# Mutating a minibinder against TrmJ

The target is tRNA (cytidine/uridine-2'-O-)-methyltransferase TrmJ.

Target sequence: MGDHRDERLPTFKKDVCIVLVNPQTDGNIGAVARSMLNFGFTDLRIVGRTPDWSEEARNRAKNAQTVLEKSQCFESFQDAISDCSIVVGTSGKREDGDKTAMRHFLLPDELPSRLSNAEGRVALVFGPEGKGLLNEELSMCDLLVTIPTWEGYPILNLSHAVTVICYSWFISSDRSTPFGAGERLLEPELRIRLRQEIARLTEKMPAKDHRRKGIEETLVRVILRGLPKDDEIHRLLGVISEAADSFEKNDS

Starting binder: MSDSDSQARKIEANMTAIIVAAIGMDQGKDRKLIMELLDTVRNGDLDDPKVQERIEELIRKILES

In silico complex, binder last:
């Protein structure tokens, strides 16, 4: 175990939280806390657990016990991300074919540069050991990231997945200077409203009922993957709302 | 009928603008042109042929950017 040093935590340009959904073992939670602090992350959020940490979790966290002690526990995923402007889900899924033009999943080293213009808190979301995030949880994410591994042994431990993502963020982020005054915040409420209006649009548009959820999820993902700013979201909302209104009038 | 044609034109313009904006922002296309497209569709008289031509021009410029 290395010595704890009296050093200031790095200042990232973005507020970043790590969200664990239904983690299965206390040892992994402790290991995650340790990995987070190795790269200067301290905002840990846990869905589906109470904050009664075992000796194993505390031992695995080592000098990062403060991360565990200050962690927030939530009953629902929706609550854990309610104050986040950008929600990034991790997935173990692999995509066949060429990814040069239209990627479904980002790679870890692409994530910080893709979010360089994003405003507000970023959630980095990890599913339980083995199963990963459910489709319902993935549908609430704005961006998806996959960690490529050798096909002969593709399964990553939860704490190792967190380490890779935190490392990628750490090496790519400007840690010495906060953003200047006047940068607009991406309001989490606008993110929610955009998702709500897209849902209304797809409910009212002519489509086969079994396709509506897929269309909604695709439209949400592509729009939010573009990382619109607040004023861009307002313009999109106006056009989306008008389209939805037009379909409603045609139904009467 | 003029009302039926006008309503269909509005729906088409809004849906096209949503799709072009979504794909364009995701692909790093010119954001100022995308915002101008959205403003034109929202604020313009969609029955005016000059507005229709402007929308088509904006879409072409966005795809080429």
């Amino acid at each position: 175990m290395g010595d704890h040093r009296d050093e200031r935590l790095p200042t990232f340009k973005k507020d970043v939280c790590i969200v664990l959904v239904n983690p299965q073992t206390d040892g992994n939670i402790g290991a995650v806390a340790r990995s987070m602090l190795n790269f200067g992350f301290t905002d840990l959020r846990i869905v589906g657990r109470t904050p009664d940490w075992s000796e194993e979790a505390r031992n695995r966290a080592k000098n990062a016990q403060t991360v565990l002690e200050k962690s927030q526990c939530f009953e629902s995923f929706q609550d854990a991300i309610s104050d986040c402007s950008i929600v990034v889900g991790t997935s173990g899924k692999r995509e066949d074919g060429d990814k040069t033009a239209m990627r479904h999943f980002l790679l870890p080293d692409e994530l910080p540069s893709r979010l360089s213009n994003a405003e507000g808190r970023v959630a980095l979301v990890f599913g339980p050991e083995g199963k990963g995030l459910l489709n319902e949880e993935l549908s609430m994410c704005d961006l998806l990231v996959t960690i490529p591994t050798w096909e002969g042994y593709p399964i990553l431990n939860l704490s190792h997945a967190v380490t890779v993502i935190c490392y990628s963020w750490f090496i790519s982020s400007d840690r010495s200077t906060p953003f200047g005054a006047g940068e607009r915040l991406l309001e989490p409420e606008l993110r929610i409203r955009l998702r709500q209006e897209i849902a209304r649009l797809t409910e009212k548009m002519p489509a086969k009922d079994h396709r509506r959820k897929g269309i909604e999820e695709t439209l949400v993902r592509v729009i939010l993957r573009g990382l619109p700013k607040d004023d861009e979201i307002h313009r999109l909302l106006g056009v989306i709302s008008e389209a939805a209104d037009s379909f409603e009038k045609n139904d009467s | 009928m003029s009302d039926s044609d006008s309503q269909a034109r509005k729906i088409e313009a809004n849906m096209t603008a949503i799709i072009v904006a979504a794909i364009g922002m995701d692909q790093g296309k010119d954001r100022k042109l995308i915002m101008e497209l959205l403003d034109t569709v929202r604020n313009g008289d969609l029955d005016d042929p000059k507005v229709q031509e402007r929308i088509e021009e904006l879409i072409r410029k966005i795809l080429e950017s």

Every statement about binding here is drawn from predicted structures, so structures and outcomes alike are computed rather than measured.

## Asp39 to Pro

What happens when we mutate the binder's Asp39 to Pro? Predicted affinity is far lower, and the starting design remains the incumbent. Asp39, in the second helix, lies against the target's Arg235 and forms a salt bridge with it, whereas the variant has no reliable placement. Proline removes the charge and tends to disrupt helices, and either effect could be responsible.

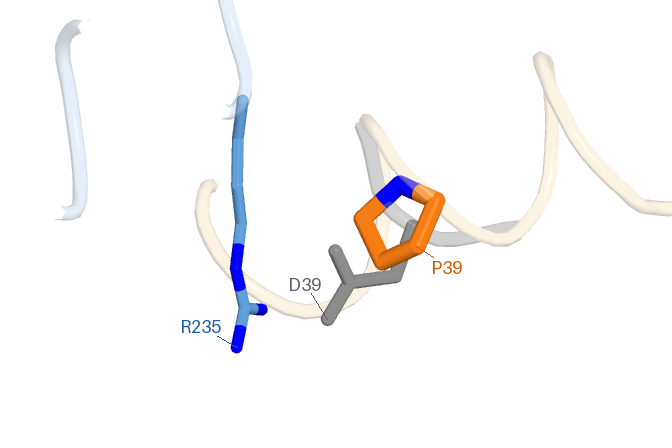
Binder Asp39 to Pro beside target Arg235, with the old side chain gray, the new one orange and the target blue. Here and below, any dashes link polar atoms that lie close in one sampled model; a bond that most other predictions lack is treated as absent in the text.

## Gln7 to Thr

Does Gln7 to Thr, in the binder's first helix, make a difference? It is predicted to be harmless but no real help, so the incumbent stays. Gln7 hydrogen-bonds to the target's Asn250, while threonine rests against Ser246 and Asn250, apparently an even trade.

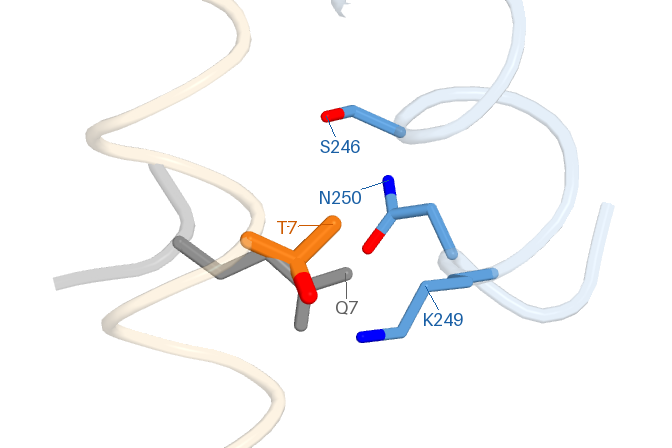
Binder Gln7 to Thr, with target Ser246, Lys249 and Asn250.

## Gln7 to Ile, Ile18 to Tyr and Met35 to Val

How does the binder fare with Gln7 to Ile, Ile18 to Tyr and Met35 to Val together? The modelled interaction gets much weaker, and the variant is dropped. In the incumbent, Gln7 bonds to target Asn250, Ile18 sits on target Val239 and Ile240, and Met35 lies along target Glu232 and Arg235. The variant finds no convincing position. Tyrosine may be too bulky for that hydrophobic spot, but no single mutation can be blamed.

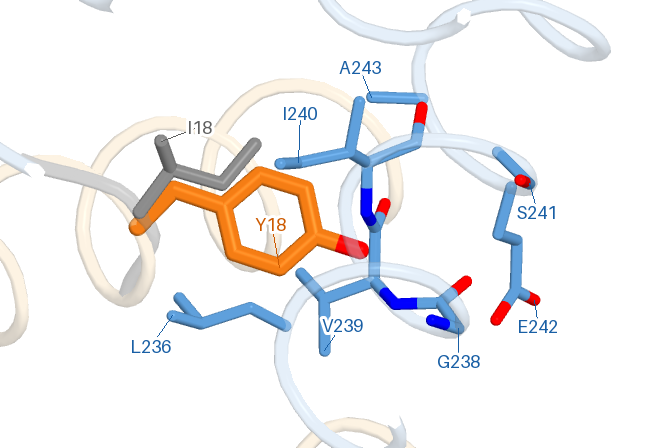
Binder Ile18 to Tyr, overlaid on the earlier pose, with target residues including Val239 and Ile240.

## Met35 to Asp

What if the only mutation is Met35 to Asp, in the binder's second helix? This variant is expected to be a far weaker binder and is set aside. Methionine's contacts with target Glu232 and Arg235 give way to an uncertain pose. Although Arg235 might seem a partner for aspartate, repulsion from Glu232 may matter more.

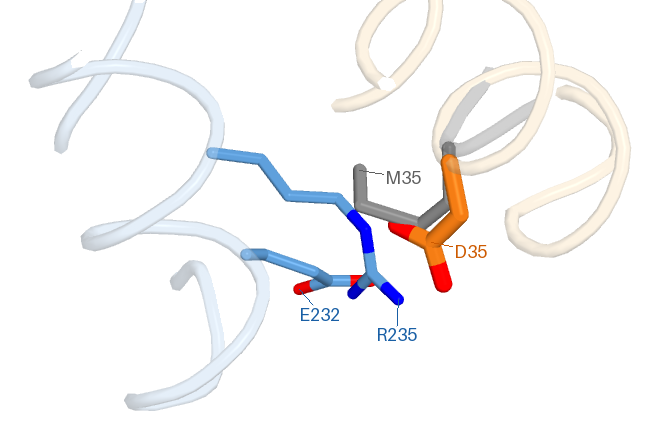
Binder Met35 to Asp, with target Glu232 and Arg235.

## Gln7 to Leu

What would you expect from Gln7 to Leu in the binder? Predicted affinity is higher, and this variant becomes the incumbent. The hydrogen bond to target Asn250 is gone, but leucine nestles against the target's Ser246, Lys249 and Asn250. It reaches further than threonine and suits a helix better, which may explain their different outcomes.

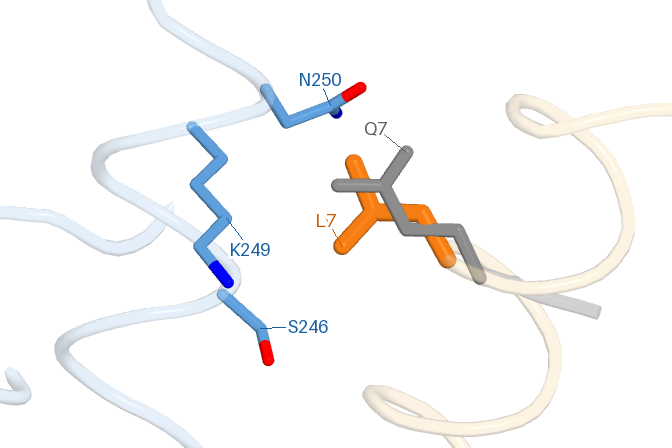
Binder Gln7 to Leu, with target Ser246, Lys249 and Asn250.

## Met15 to Gln

With Leu7 in place, what does Met15 to Gln do in the same binder helix? It is predicted to be very harmful, so methionine stays. Met15 touches the target's Leu201 and Phe247, and the variant cannot be placed with confidence. Glutamine is similar in length, but its polar amide is probably a poor match for these hydrophobic partners.

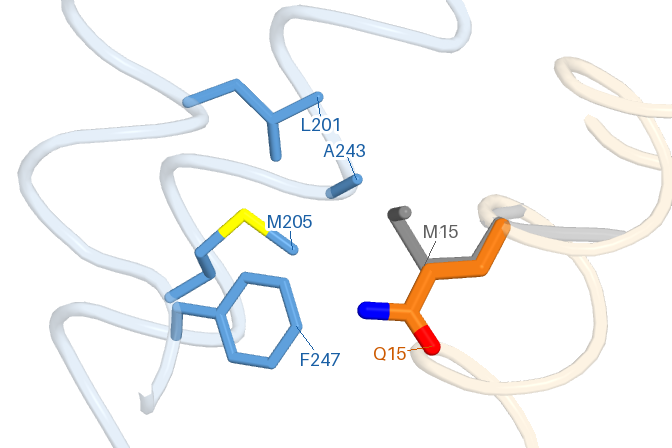
Binder Met15 to Gln, overlaid on the earlier pose, with target Leu201, Met205, Ala243 and Phe247.

## Ile11 to Pro, Ala22 to Ile and Ile23 to Arg

How does the binder respond to Ile11 to Pro, Ala22 to Ile and Ile23 to Arg, all in its first helix? Predicted affinity falls sharply, and none is kept. Beforehand, Ile11 contacts target Ser246, Phe247 and Asn250, Ala22 meets target Ile223, and Ile23 grazes target Val222. Afterwards there is no dependable pose. Proline could distort the helix or isoleucine could crowd Ile223, but the effects cannot be separated.

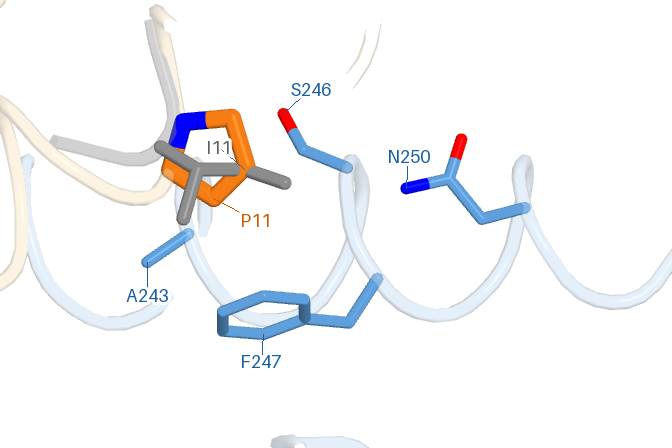
Binder Ile11 to Pro, with target Ala243, Ser246, Phe247 and Asn250.

## Leu38 to Trp

What comes of enlarging the binder's Leu38 to Trp? The modelled interaction gets far weaker, so leucine remains. From the second helix, Leu38 fits against the target's Arg235, Leu236 and Val239. With tryptophan no clear binding mode emerges, suggesting that the site lacks room for a double ring.

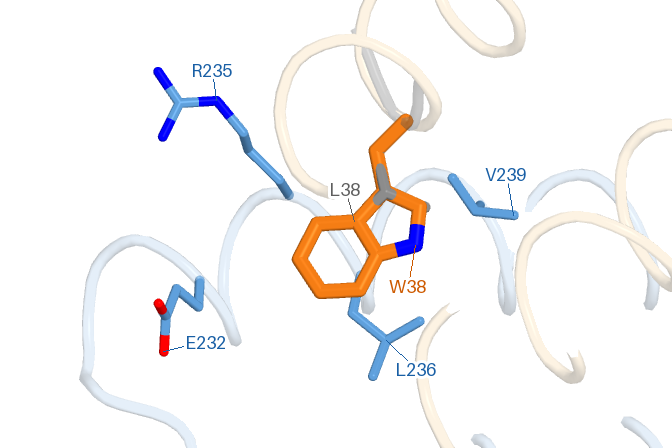
Binder Leu38 to Trp, with target Glu232, Arg235, Leu236 and Val239.

## Arg31 to Ile

And Arg31 to Ile, in the same binder helix? A much weaker binder is expected, and the incumbent holds. Arg31 hydrogen-bonds to the backbone of target loop residues Gly226 and Leu227 and forms a salt bridge with Glu232. Isoleucine merely leans on Glu232. Binder Met35 gains contact with target Asp231, but binder Met25 loses target Pro228, and binder Asp26 loses its salt bridge to target Arg114. Arginine thus seems to anchor this whole region.

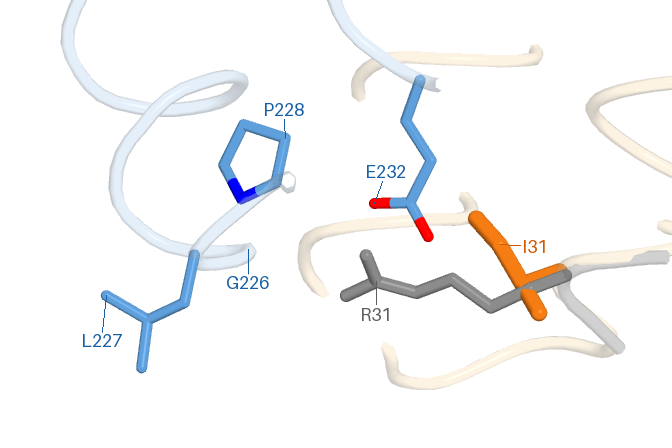
Binder Arg31 to Ile, with target Gly226, Leu227, Pro228 and Glu232.

## Ala22 to Thr, Asp26 to Ser and Leu38 to Lys

Where do Ala22 to Thr, Asp26 to Ser and Leu38 to Lys take the binder? Together they are predicted to be very harmful, and all are discarded. In the incumbent, Ala22 touches target Ile223, Asp26 pairs with target Arg114 and Arg225, and Leu38 meets target Arg235, Leu236 and Val239. The variant's placement is uncertain. Removing the acid and putting a charge on a hydrophobic patch are both plausible causes.

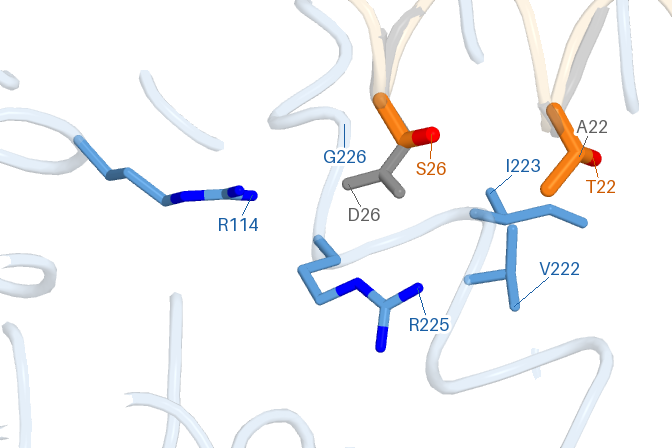
Binder Asp26 to Ser and Ala22 to Thr, overlaid on the earlier pose, with target residues including Arg114, Ile223 and Arg225.

## Asn14 to Asp and Met35 to Glu

What follows from giving the binder two acids, through Asn14 to Asp and Met35 to Glu? Predicted affinity is much lower, and neither carries forward. Asn14 lies against target Val239, Glu242 and Ala243, and Met35 against target Glu232 and Arg235, while the variant has no trustworthy pose. Each new acid would face a target glutamate, so repulsion at either site could contribute.

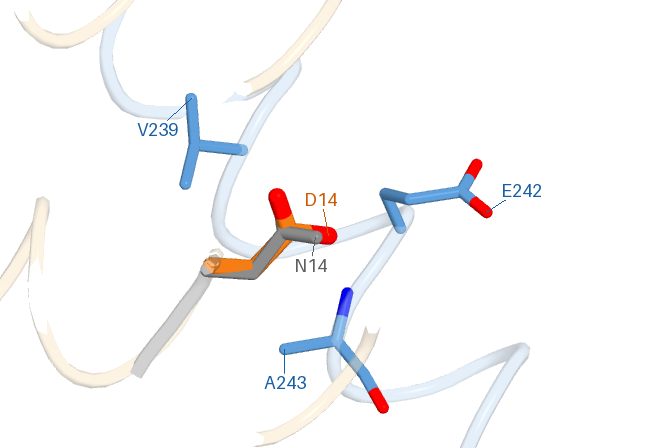
Binder Asn14 to Asp, overlaid on the earlier pose, with target Val239, Glu242 and Ala243.

## Asn14 to Gln, Met25 to Leu and Arg42 to His

How about Asn14 to Gln, Met25 to Leu and Arg42 to His in the binder? The modelled interaction gets stronger, and all three enter the incumbent. Gln14 keeps target Val239 and Ala243 and trades contact with Glu242 for a hydrogen bond to Ser246. Where Met25 rests on target Pro228, Leu25 only brushes it and its surroundings. His42 retains arginine's contact with target Gly238 and adds a hydrogen bond to Glu242, while binder Arg31 gains packing against target Glu232. The new bonds may help, but the credit belongs to the set.

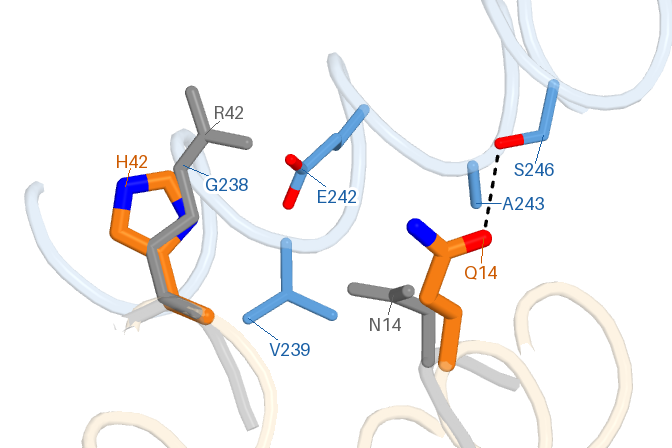
Binder Asn14 to Gln and Arg42 to His, with target residues including Gly238, Glu242 and Ser246.

## Arg31 to Tyr

What does an aromatic ring bring when we mutate the binder's Arg31 to Tyr? Predicted affinity is far lower, so arginine stays. Tyrosine still touches target Glu232, but the salt bridge to it and the hydrogen bond to the Gly226 backbone disappear. As with isoleucine, packing alone appears insufficient here.

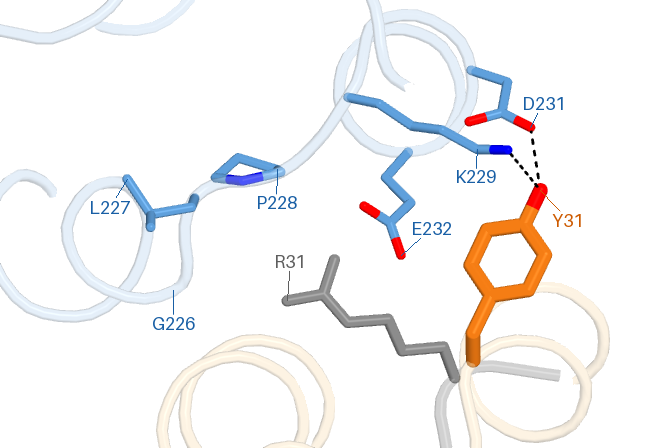
Binder Arg31 to Tyr, with target residues including Gly226 and Glu232.

## Gln14 to Tyr and Met35 to Ala

What if one binder side chain grows and another shrinks, with Gln14 to Tyr and Met35 to Ala? The variant is expected to be a stronger binder and takes over as incumbent. Tyr14 gives up the hydrogen bond to target Ser246 and covers Glu242 as well as Val239 and Ala243. Ala35 keeps target Arg235 but no longer reaches Glu232. Around target Glu242, binder Lys10 loses its packing and salt bridge, and binder His42 exchanges its hydrogen bond for packing. The broad ring may outweigh these losses, though neither mutation is tested alone.

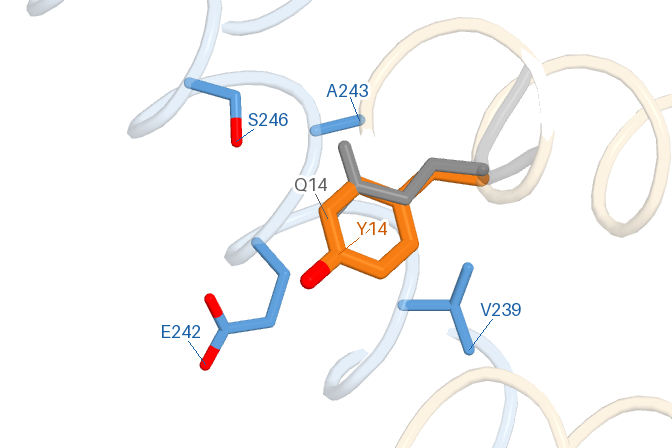
Binder Gln14 to Tyr, with target Val239, Glu242, Ala243 and Ser246.

## Met15 to Ala

How does trimming another binder methionine, Met15 to Ala, turn out? It is predicted to be very harmful and is not adopted. Methionine reaches target Leu201 and Phe247, whereas alanine makes no consistent contact, and binder Ile11 also loses target Asn250. Together with the glutamine result, this suggests that the position needs both length and hydrophobicity.

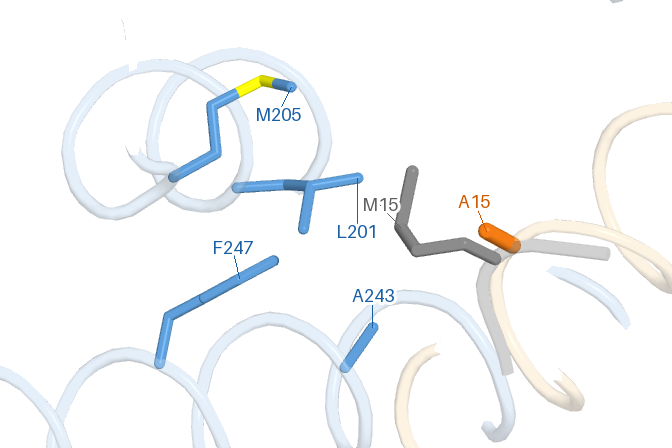
Binder Met15 to Ala, with target Leu201, Met205, Ala243 and Phe247.

## Ala35 to Pro

Which way does Ala35 to Pro move the binder? The modelled interaction gets weaker, and alanine is retained. Both residues touch target Arg235. Binder Leu25 gains target Pro228, binder His42 gains target Val239, and binder Arg31 adds a hydrogen bond to the target's Leu227 backbone while losing its packing on Glu232. These contacts do not explain the decline, which may reflect proline straining the helix.

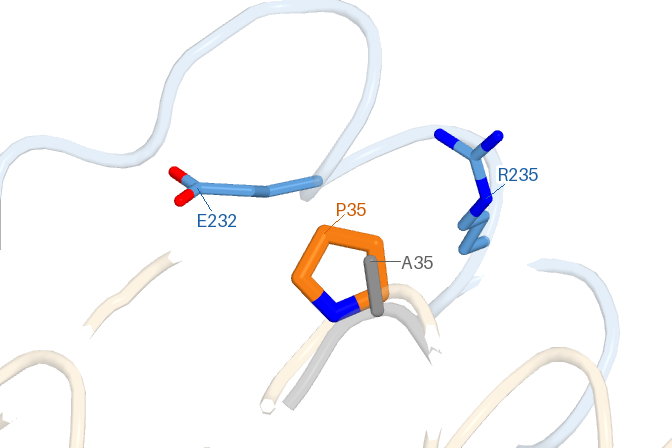
Binder Ala35 to Pro, with target Glu232 and Arg235.

## What the predictions favor

The best design differs from the start by Gln7 to Leu, Asn14 to Tyr, Met25 to Leu, Met35 to Ala and Arg42 to His. Its predicted affinity is far higher, and its interface is modelled with confidence.

Final binder: MSDSDSLARKIEAYMTAIIVAAIGLDQGKDRKLIAELLDTVHNGDLDDPKVQERIEELIRKILES

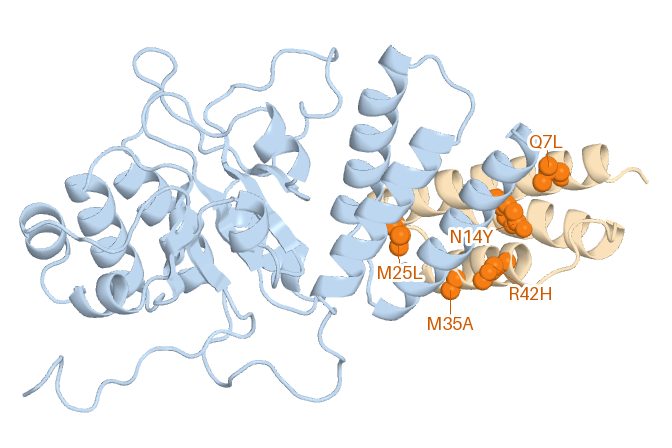
The final complex, with the target pale blue, the binder pale orange and side chains that differ from the start as orange spheres.

So what does TrmJ want from a binder? The predictions favor a well-fitted hydrophobic core: a long nonpolar Met15 against target Leu201 and Phe247, and a medium-sized Leu38 against target Leu236 and Val239. Binder Ile11, Ile18 and Ala22 extend this surface, though none is varied alone, and leucine is favored at position 7.

They also favor complementary charges, most clearly binder Arg31 facing target Glu232 and the Gly226 backbone. Binder Asp26 pairs with target Arg114 and Arg225, and binder Asp39 with target Arg235. The binder's Tyr14, Leu25, Ala35 and His42 have support only in combinations.

The predictions argue against proline in the binder's helices, an acid at position 35, a short or polar side chain at 15, extra bulk at 38 and giving up arginine at 31.